# A minibinder against the HTH bat-type domain-containing protein of Ignisphaera aggregans

The binder covers a mostly helical surface of the HTH bat-type domain-containing protein from Ignisphaera aggregans. The target's C-terminal helix offers hydrophobic side chains interspersed with lysines and arginines, and a neighbouring helix and an aromatic loop complete the site. The 87-residue minibinder lays two helices across it. All structures and binding outcomes here are computed predictions, not measurements.

Target sequence: MVLGKENVKTYIEHIKQYYGDDNVEHILIDTIEKFSLILLRESLLNIVLDKLTPAEQKVLREAFRTGYFEYPKSAGQHEIGFTLGLSKVTISIHLRKAFRKIVKDFVQLIE

Starting binder: PSFKEQKQGIKNRGKDILADIDKINAKLDKVIAKMDAESSKKKLKELDAQFDALNAEFAKIMDKFGMELEIYAKVKVAEFLDKLKNQ

This is the structural model for those sequences.
Amino acid sequence: MVLGKENVKTYIEHIKQYYGDDNVEHILIDTIEKFSLILLRESLLNIVLDKLTPAEQKVLREAFRTGYFEYPKSAGQHEIGFTLGLSKVTISIHLRKAFRKIVKDFVQLIE
Amino acid sequence: PSFKEQKQGIKNRGKDILADIDKINAKLDKVIAKMDAESSKKKLKELDAQFDALNAEFAKIMDKFGMELEIYAKVKVAEFLDKLKNQ
């Protein structure tokens, strides 16, 4: 779905007329914030993938899928290792290298 | 604080997180190297405990980063909504 500034503004105004301003605004702001966070996480993942080995990519994708990068965190390294059939040492090595690159890219993205 | 100031705060805390990552990665790499070279079952158990403790510290650093991502997403949404009001 492609959202333009004018399309979003018009949609919000129609919903406000139907449901009431305060209720709709809070729901829409919360929804937009959650969506923005999802897109940010996906963008950082995509930026770093070209810099990783296939094994590192596999570990990173599983960490992302299980919610390892979410706050509050919903998965640990043991769960990632169990799913992929890899030792905790191997998971630690790949994840820490990938995570450093993600944090570095995030810092550089902020103007 | 202004949106620019909020973003600069996030950037500064992100740099601190990056430094913390470098410190913990160095410690973990050393423990892993010791585990690879060690044949004593008793010493390997001690190294394994150190590995687990350092990984728990790394997980806390990742939690800090997760919080900064959430703050940044909220700042970006607030900045976007402010621009809509001022067109």
């Amino acid at each position: 779905m492609v959202l333009g500034k004018e399309n979003v503004k018009t949609y919000i105004e129609h919903i406000k007329q139907y449901y009431g301003d305060d209720n709709v605004e809070h729901i829409l702001i919360d929804t937009i914030e959650k969506f923005s966070l999802i897109l940010l996480r996906e963008s950082l993942l995509n930026i770093v993938l070209d810099k990783l080995t296939p094994a590192e990519q596999k570990v990173l994708r599983e960490a992302f899928r299980t919610g390892y990068f979410e706050y509050p965190k919903s998965a640990g390294q043991h769960e990632i290792g169990f799913t992929l059939g890899l030792s905790k040492v191997t998971i630690s090595i790949h994840l820490r290298k990938a995570f450093r690159k993600i944090v570095k890219d995030f810092v550089q993205l902020i103007e | 604080p202004s949106f620019k100031e909020q973003k600069q705060g996030i950037k500064n805390r992100g740099k601190d997180i990056l430094a913390d990552i470098d410190k913990i990665n160095a410690k973990l790499d050393k423990v892993i190297a010791k585990m690879d070279a060690e044949s004593s079952k008793k010493k390997l158990k001690e190294l394994d405990a150190q590995f687990d403790a350092l990984n728990a510290e790394f997980a806390k650093i990742m939690d800090k980063f997760g919080m900064e991502l959430e703050i940044y997403a909220k700042v970006k949404v607030a900045e976007f909504l402010d621009k809509l009001k001022n067109q």

Each mutant is made from the template, the best design so far. Mutations are always in the binder.

## Along the target's C-terminal helix

N25D changes a residue in the binder's first helix that lies against target R96 and hydrogen-bonds to it. Checked computationally, it looks like a wash, and the template stays. D25 forms a salt bridge with R96. The binder's D29 already pairs with that arginine, so another charge may add little.

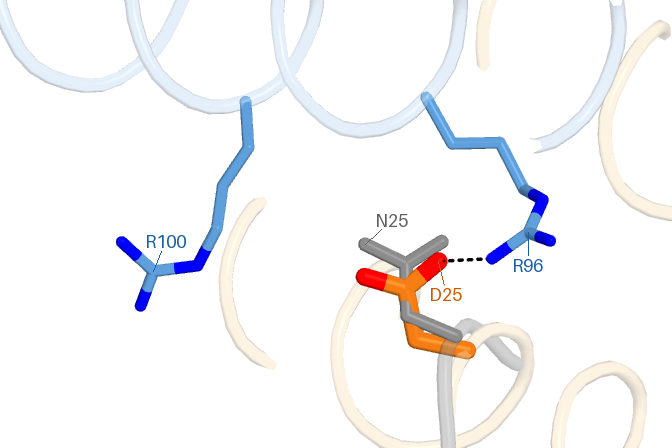
N25D beside target R96 and R100, with the old side chain gray, the new one orange and target residues blue. Throughout, dashed lines are the polar contacts of just the one model drawn; the description keeps to bonds found in a majority of the models.

N55T and Y72I come together in the second helix, where N55 hydrogen-bonds to target S92 and Y72 rests on target L40, F106 and I110. With both in the sequence, predicted affinity is about the same, and neither is kept. T55 touches target Q77 instead, and I72 retains only F106. The lost contacts may be dispensable, unless the mutations offset each other.

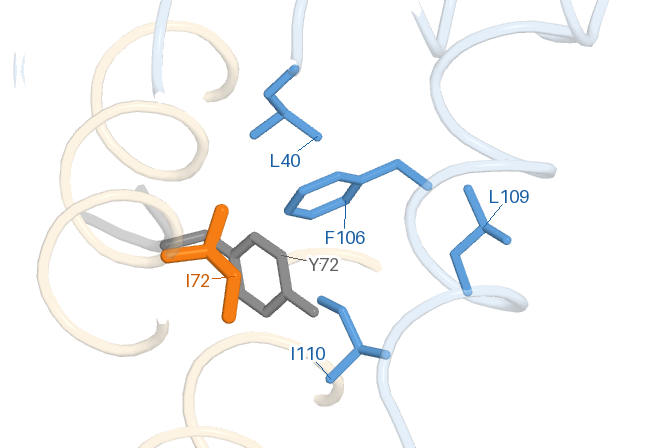
Y72I with target L40, F106, L109 and I110.

I10V shortens a first-helix side chain that meets target F106 and I110. The modelled consequence for complex formation is no real difference, so I10 stays. Valine reaches the same partners, which suggests that the smaller branched side chain suffices, although binder Y72 loses touch with target L40.

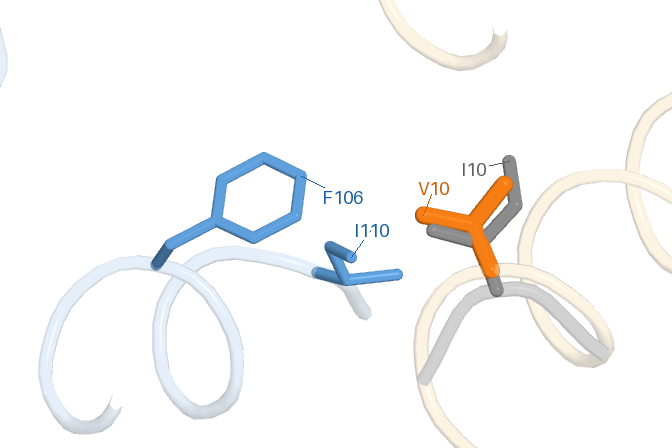
I10V with target F106 and I110.

F58W enlarges a second-helix ring lying against target R96 and F99. Computed affinity shows no clear departure from the template, which keeps F58. Tryptophan also reaches target Y68 and L95, but binder N55 loses its hydrogen bond to target S92 and binder M62 leaves Y68. The gains and losses may cancel.

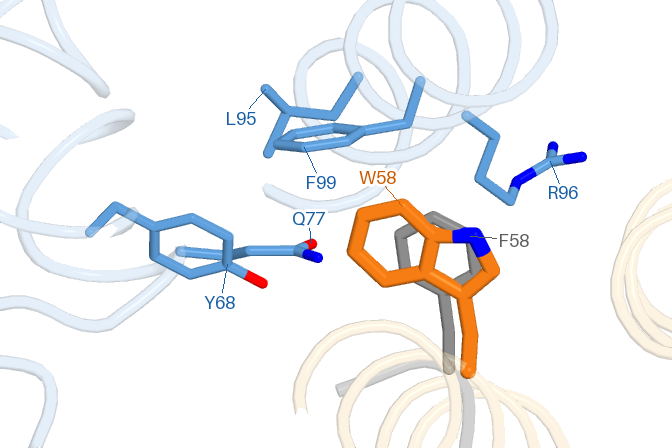
F58W among target Y68, Q77, L95, R96 and F99.

## The aromatic loop

A59S and M62P alter the second helix, where A59 only grazes target Y68 and K73, and M62 sits against target Y68 and F99. Following these mutations, the complex shows improved predicted binding, and the mutant becomes the template. S59 makes a backbone hydrogen bond with K73, P62 keeps the methionine's partners, and binder I61 now meets F99. Proline lacks a backbone NH and often bends a helix, so it may adjust the fit against the loop. Neither mutation is tested alone, so the credit belongs to the pair.

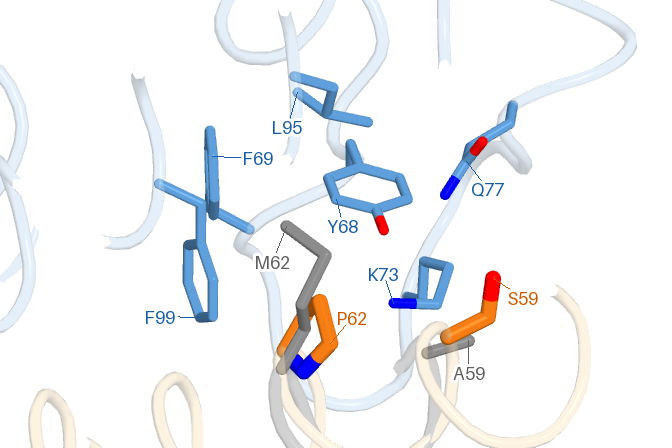
M62P and A59S with target Y68, F69, K73, Q77, L95 and F99.

M67Y replaces a methionine touching target Y71, while Y72I replaces the ring on target L40, F106 and I110. In the model this looks like a downgrade, and the pair is dropped. Y67 finds no lasting partner and I72 holds only F106. Binder K11 also loses its hydrogen bond to the backbone of target I110. Y72I was tolerated earlier, which casts suspicion on M67Y, but the template and accompanying mutation were different then.

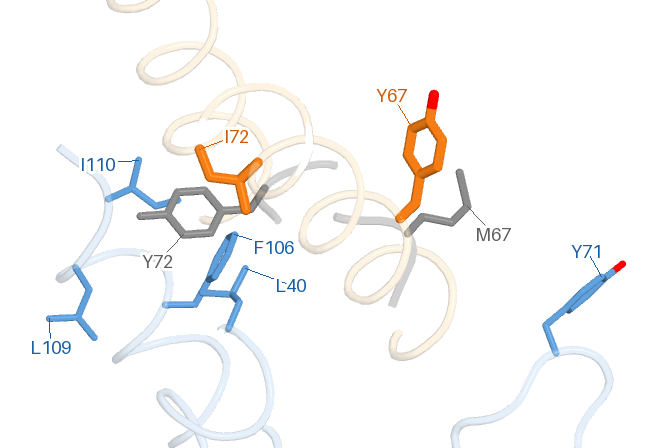
Y72I and M67Y with target L40, Y71, F106, L109 and I110.

## The neighbouring helix and its surroundings

L69E puts an acid in place of a second-helix leucine nestled against target L40, L44 and F106. Once it is in the sequence, predicted affinity is higher, and E69 joins S59 and P62 in the template. Glutamate gives up L44 but still lies against L40 and F106, and it forms a salt bridge with target R41. Binder A73 gains a backbone hydrogen bond with target S36, while S59 and P62 settle against target Y68 and F69, respectively. The likely lesson is that this hydrophobic patch has a charged rim: glutamate's methylenes cover the patch while its carboxylate meets the arginine.

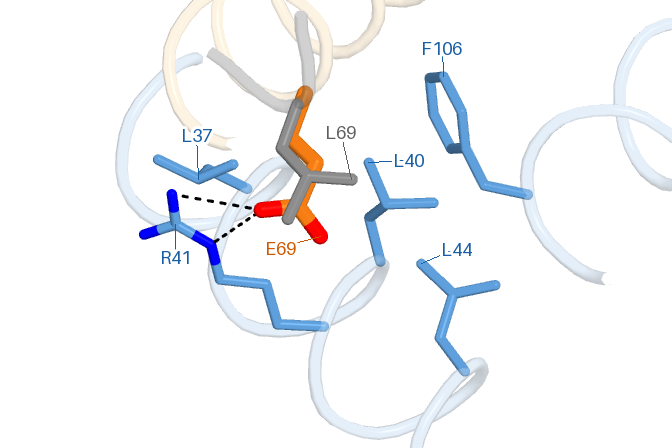
L69E with target L37, L40, R41, L44 and F106.

E69R reverses the charge of the residue that pairs with target R41 and touches L40 and F106. The predicted consequence for complex formation is a loss, so E69 stays. R69 retains only F106, and binder A73 parts from target S36. Both side chains are long and polar, so the sign of the charge near R41 probably matters.

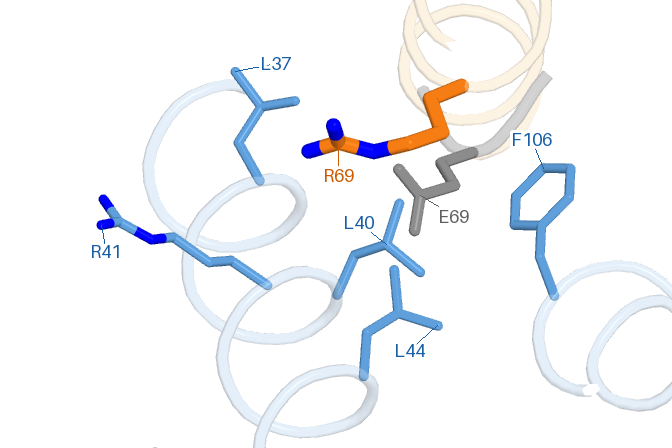
E69R with target L37, L40, R41, L44 and F106.

F58R and S59T change adjacent residues: F58 rests on target R96 and F99, and S59 now hydrogen-bonds with target Y68 as well as K73. Computed affinity declines from the template, and neither is kept. R58 hydrogen-bonds to target Y68 and Q77, but leaves F99 and brings a positive charge close to R96. T59 hardly reaches the loop. Charge repulsion, lost aromatic packing and the loss of serine's bonds could each contribute.

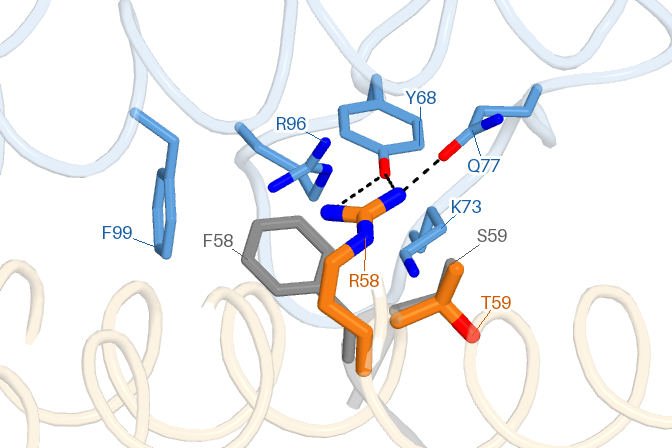
F58R and S59T with target Y68, K73, Q77, R96 and F99.

A73I adds bulk where alanine sits against target S36 and L37, with a backbone hydrogen bond to S36. Checked computationally, it looks like a large downgrade and is discarded. The binder shifts on the target: I73 meets target I102 instead, and binder K11 and I17 lose target V107 and V103, respectively. There is probably too little room for a branched side chain in the original arrangement.

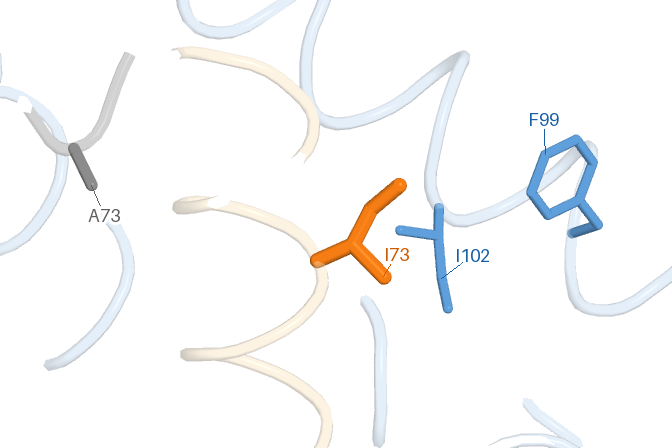
A73I with target F99 and I102, the old binder superimposed on the new pose.

E70Q removes the charge from a second-helix residue leaning on target L37. With it in the sequence, affinity is expected to be far lower, so E70 stays. Q70 still touches L37, yet the binder again moves, and its K11 and I17 lose the same partners. The local contacts do not explain so large an effect.

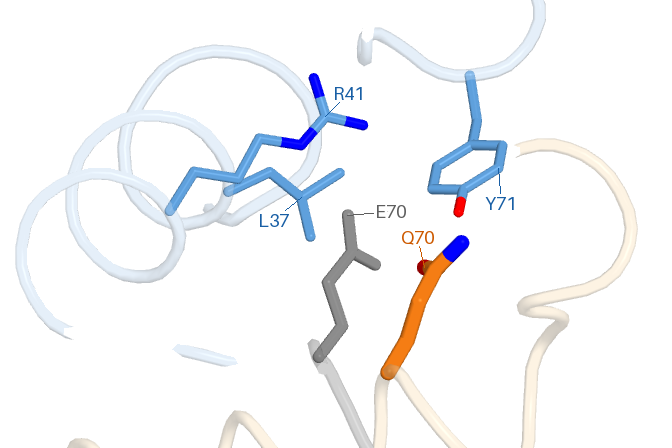
E70Q with target L37, R41 and Y71.

L28F enlarges a first-helix residue touching target R96, and E69L restores leucine at the salt bridge to target R41. Following these mutations, the modelled complex shows impaired binding, and the template stands. F28 still touches R96, but binder D29 loses its salt bridge there. L69 regains target L44 at the expense of R41. Undoing L69E is a plausible cause, though F28 may add a cost of its own.

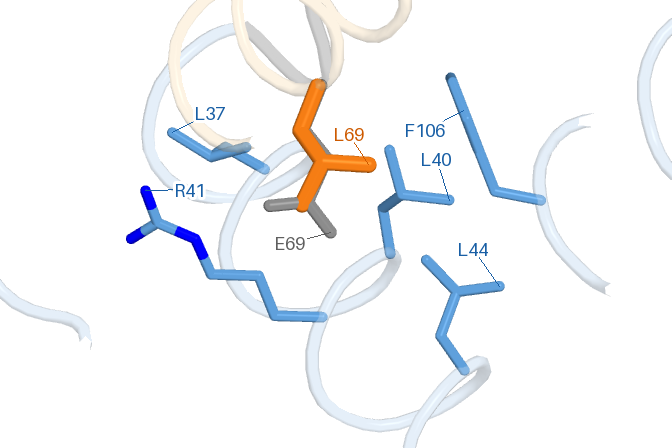
E69L with target L37, L40, R41, L44 and F106.

G66N adds a side chain where glycine only brushes target R41, and comes with E69L at the position paired with that arginine. In the model this looks like a downgrade, and both are dropped. N66 hydrogen-bonds to the backbone of target Y68 and E70 and lies along target F69, E70 and Y71. However, L69 keeps only target L40 and F106, and binder S59 loses Y68. The new loop contacts apparently do not make up for those surrendered.

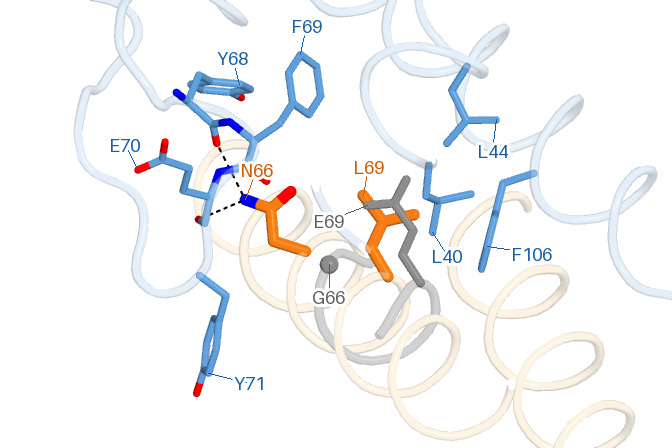
E69L and G66N with target L40, L44, Y68, F69, E70, Y71 and F106.

## Basic residues and polar edges

L18F puts a ring in the first helix, where leucine contacts target R100, V103 and K104. With it in place, predicted affinity is essentially unchanged, and L18 stays. Phenylalanine meets the same residues, suggesting that the site has room for extra bulk but does not reward it.

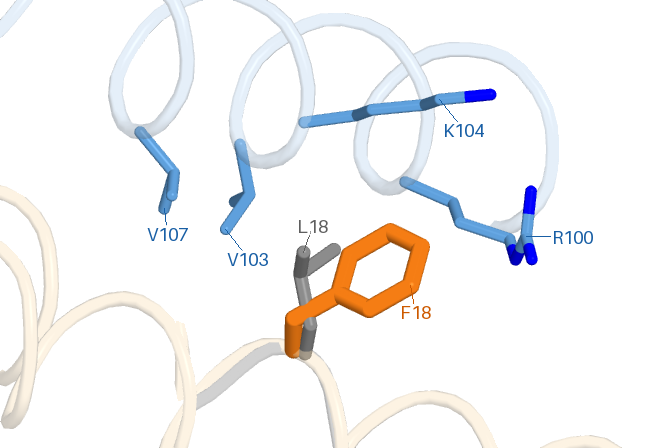
L18F with target R100, V103, K104 and V107.

D22N neutralizes the salt-bridge partner of target R100, while D63E lengthens a residue that now only skims target E70, Y71 and K73. The computed consequence for complex formation is little difference, and neither is carried forward. N22 hydrogen-bonds to R100 and E63 rests on Y71, while binder S59 loses its packing against target Y68. A hydrogen bond may be enough at R100, although the mutations could mask each other.

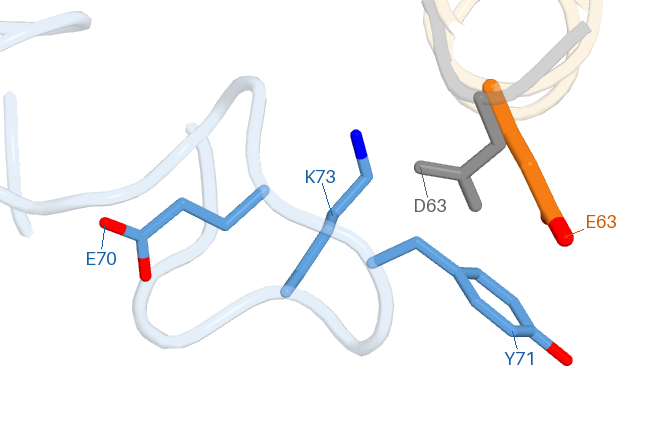
D63E with target E70, Y71 and K73.

N55Q extends an amide that hydrogen-bonds to target Q77 and S92, and E69M replaces the acid lying against target L40, R41 and F106. Predicted affinity falls below that of the template, which is retained. Q55 preserves the hydrogen bonds. M69 keeps the packing and adds target F69, but cannot form a salt bridge, and binder S59 loses target Y68. Although E69M is not isolated, the result fits the idea that pairing with R41's charge matters more than merely touching it.

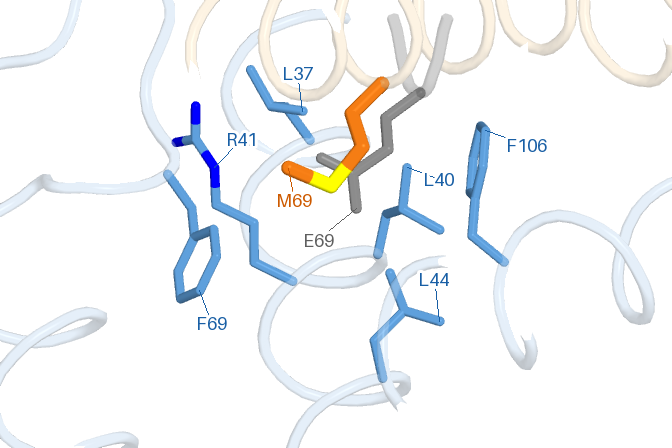
E69M with target L37, L40, R41, L44, F69 and F106.

## The whole interface

The best design carries A59S, M62P and L69E. It is predicted to bind far better than the starting binder, and its interface is modelled with confidence.

Final binder: PSFKEQKQGIKNRGKDILADIDKINAKLDKVIAKMDAESSKKKLKELDAQFDALNAEFSKIPDKFGMEEEIYAKVKVAEFLDKLKNQ

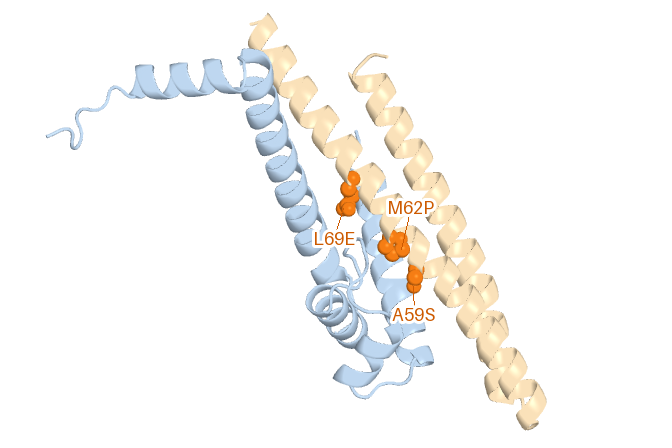
The final complex, with the target pale blue, the binder pale orange and the side chains changed by A59S, M62P and L69E as orange spheres.

The predictions favor a binder that covers the target's C-terminal helix with hydrophobic side chains. Binder I10, I17, L18, I21, F58, F65 and Y72 do this around target F99, V103, F106 and I110, with some latitude in size at positions 10, 18 and 58. Acids meet the target's basic residues: D22 pairs with R100, D29 with R96, and D48 and D52 with K88.

On the binder's second helix, the predictions favor serine at 59 together with proline at 62 against the aromatic loop, glutamate at 69 for target R41, glutamate at 70, and a small alanine at 73. They argue most strongly against isoleucine at 73 and glutamine at 70. They also disfavor a positive or hydrophobic replacement for E69, and the combinations F58R with S59T and M67Y with Y72I.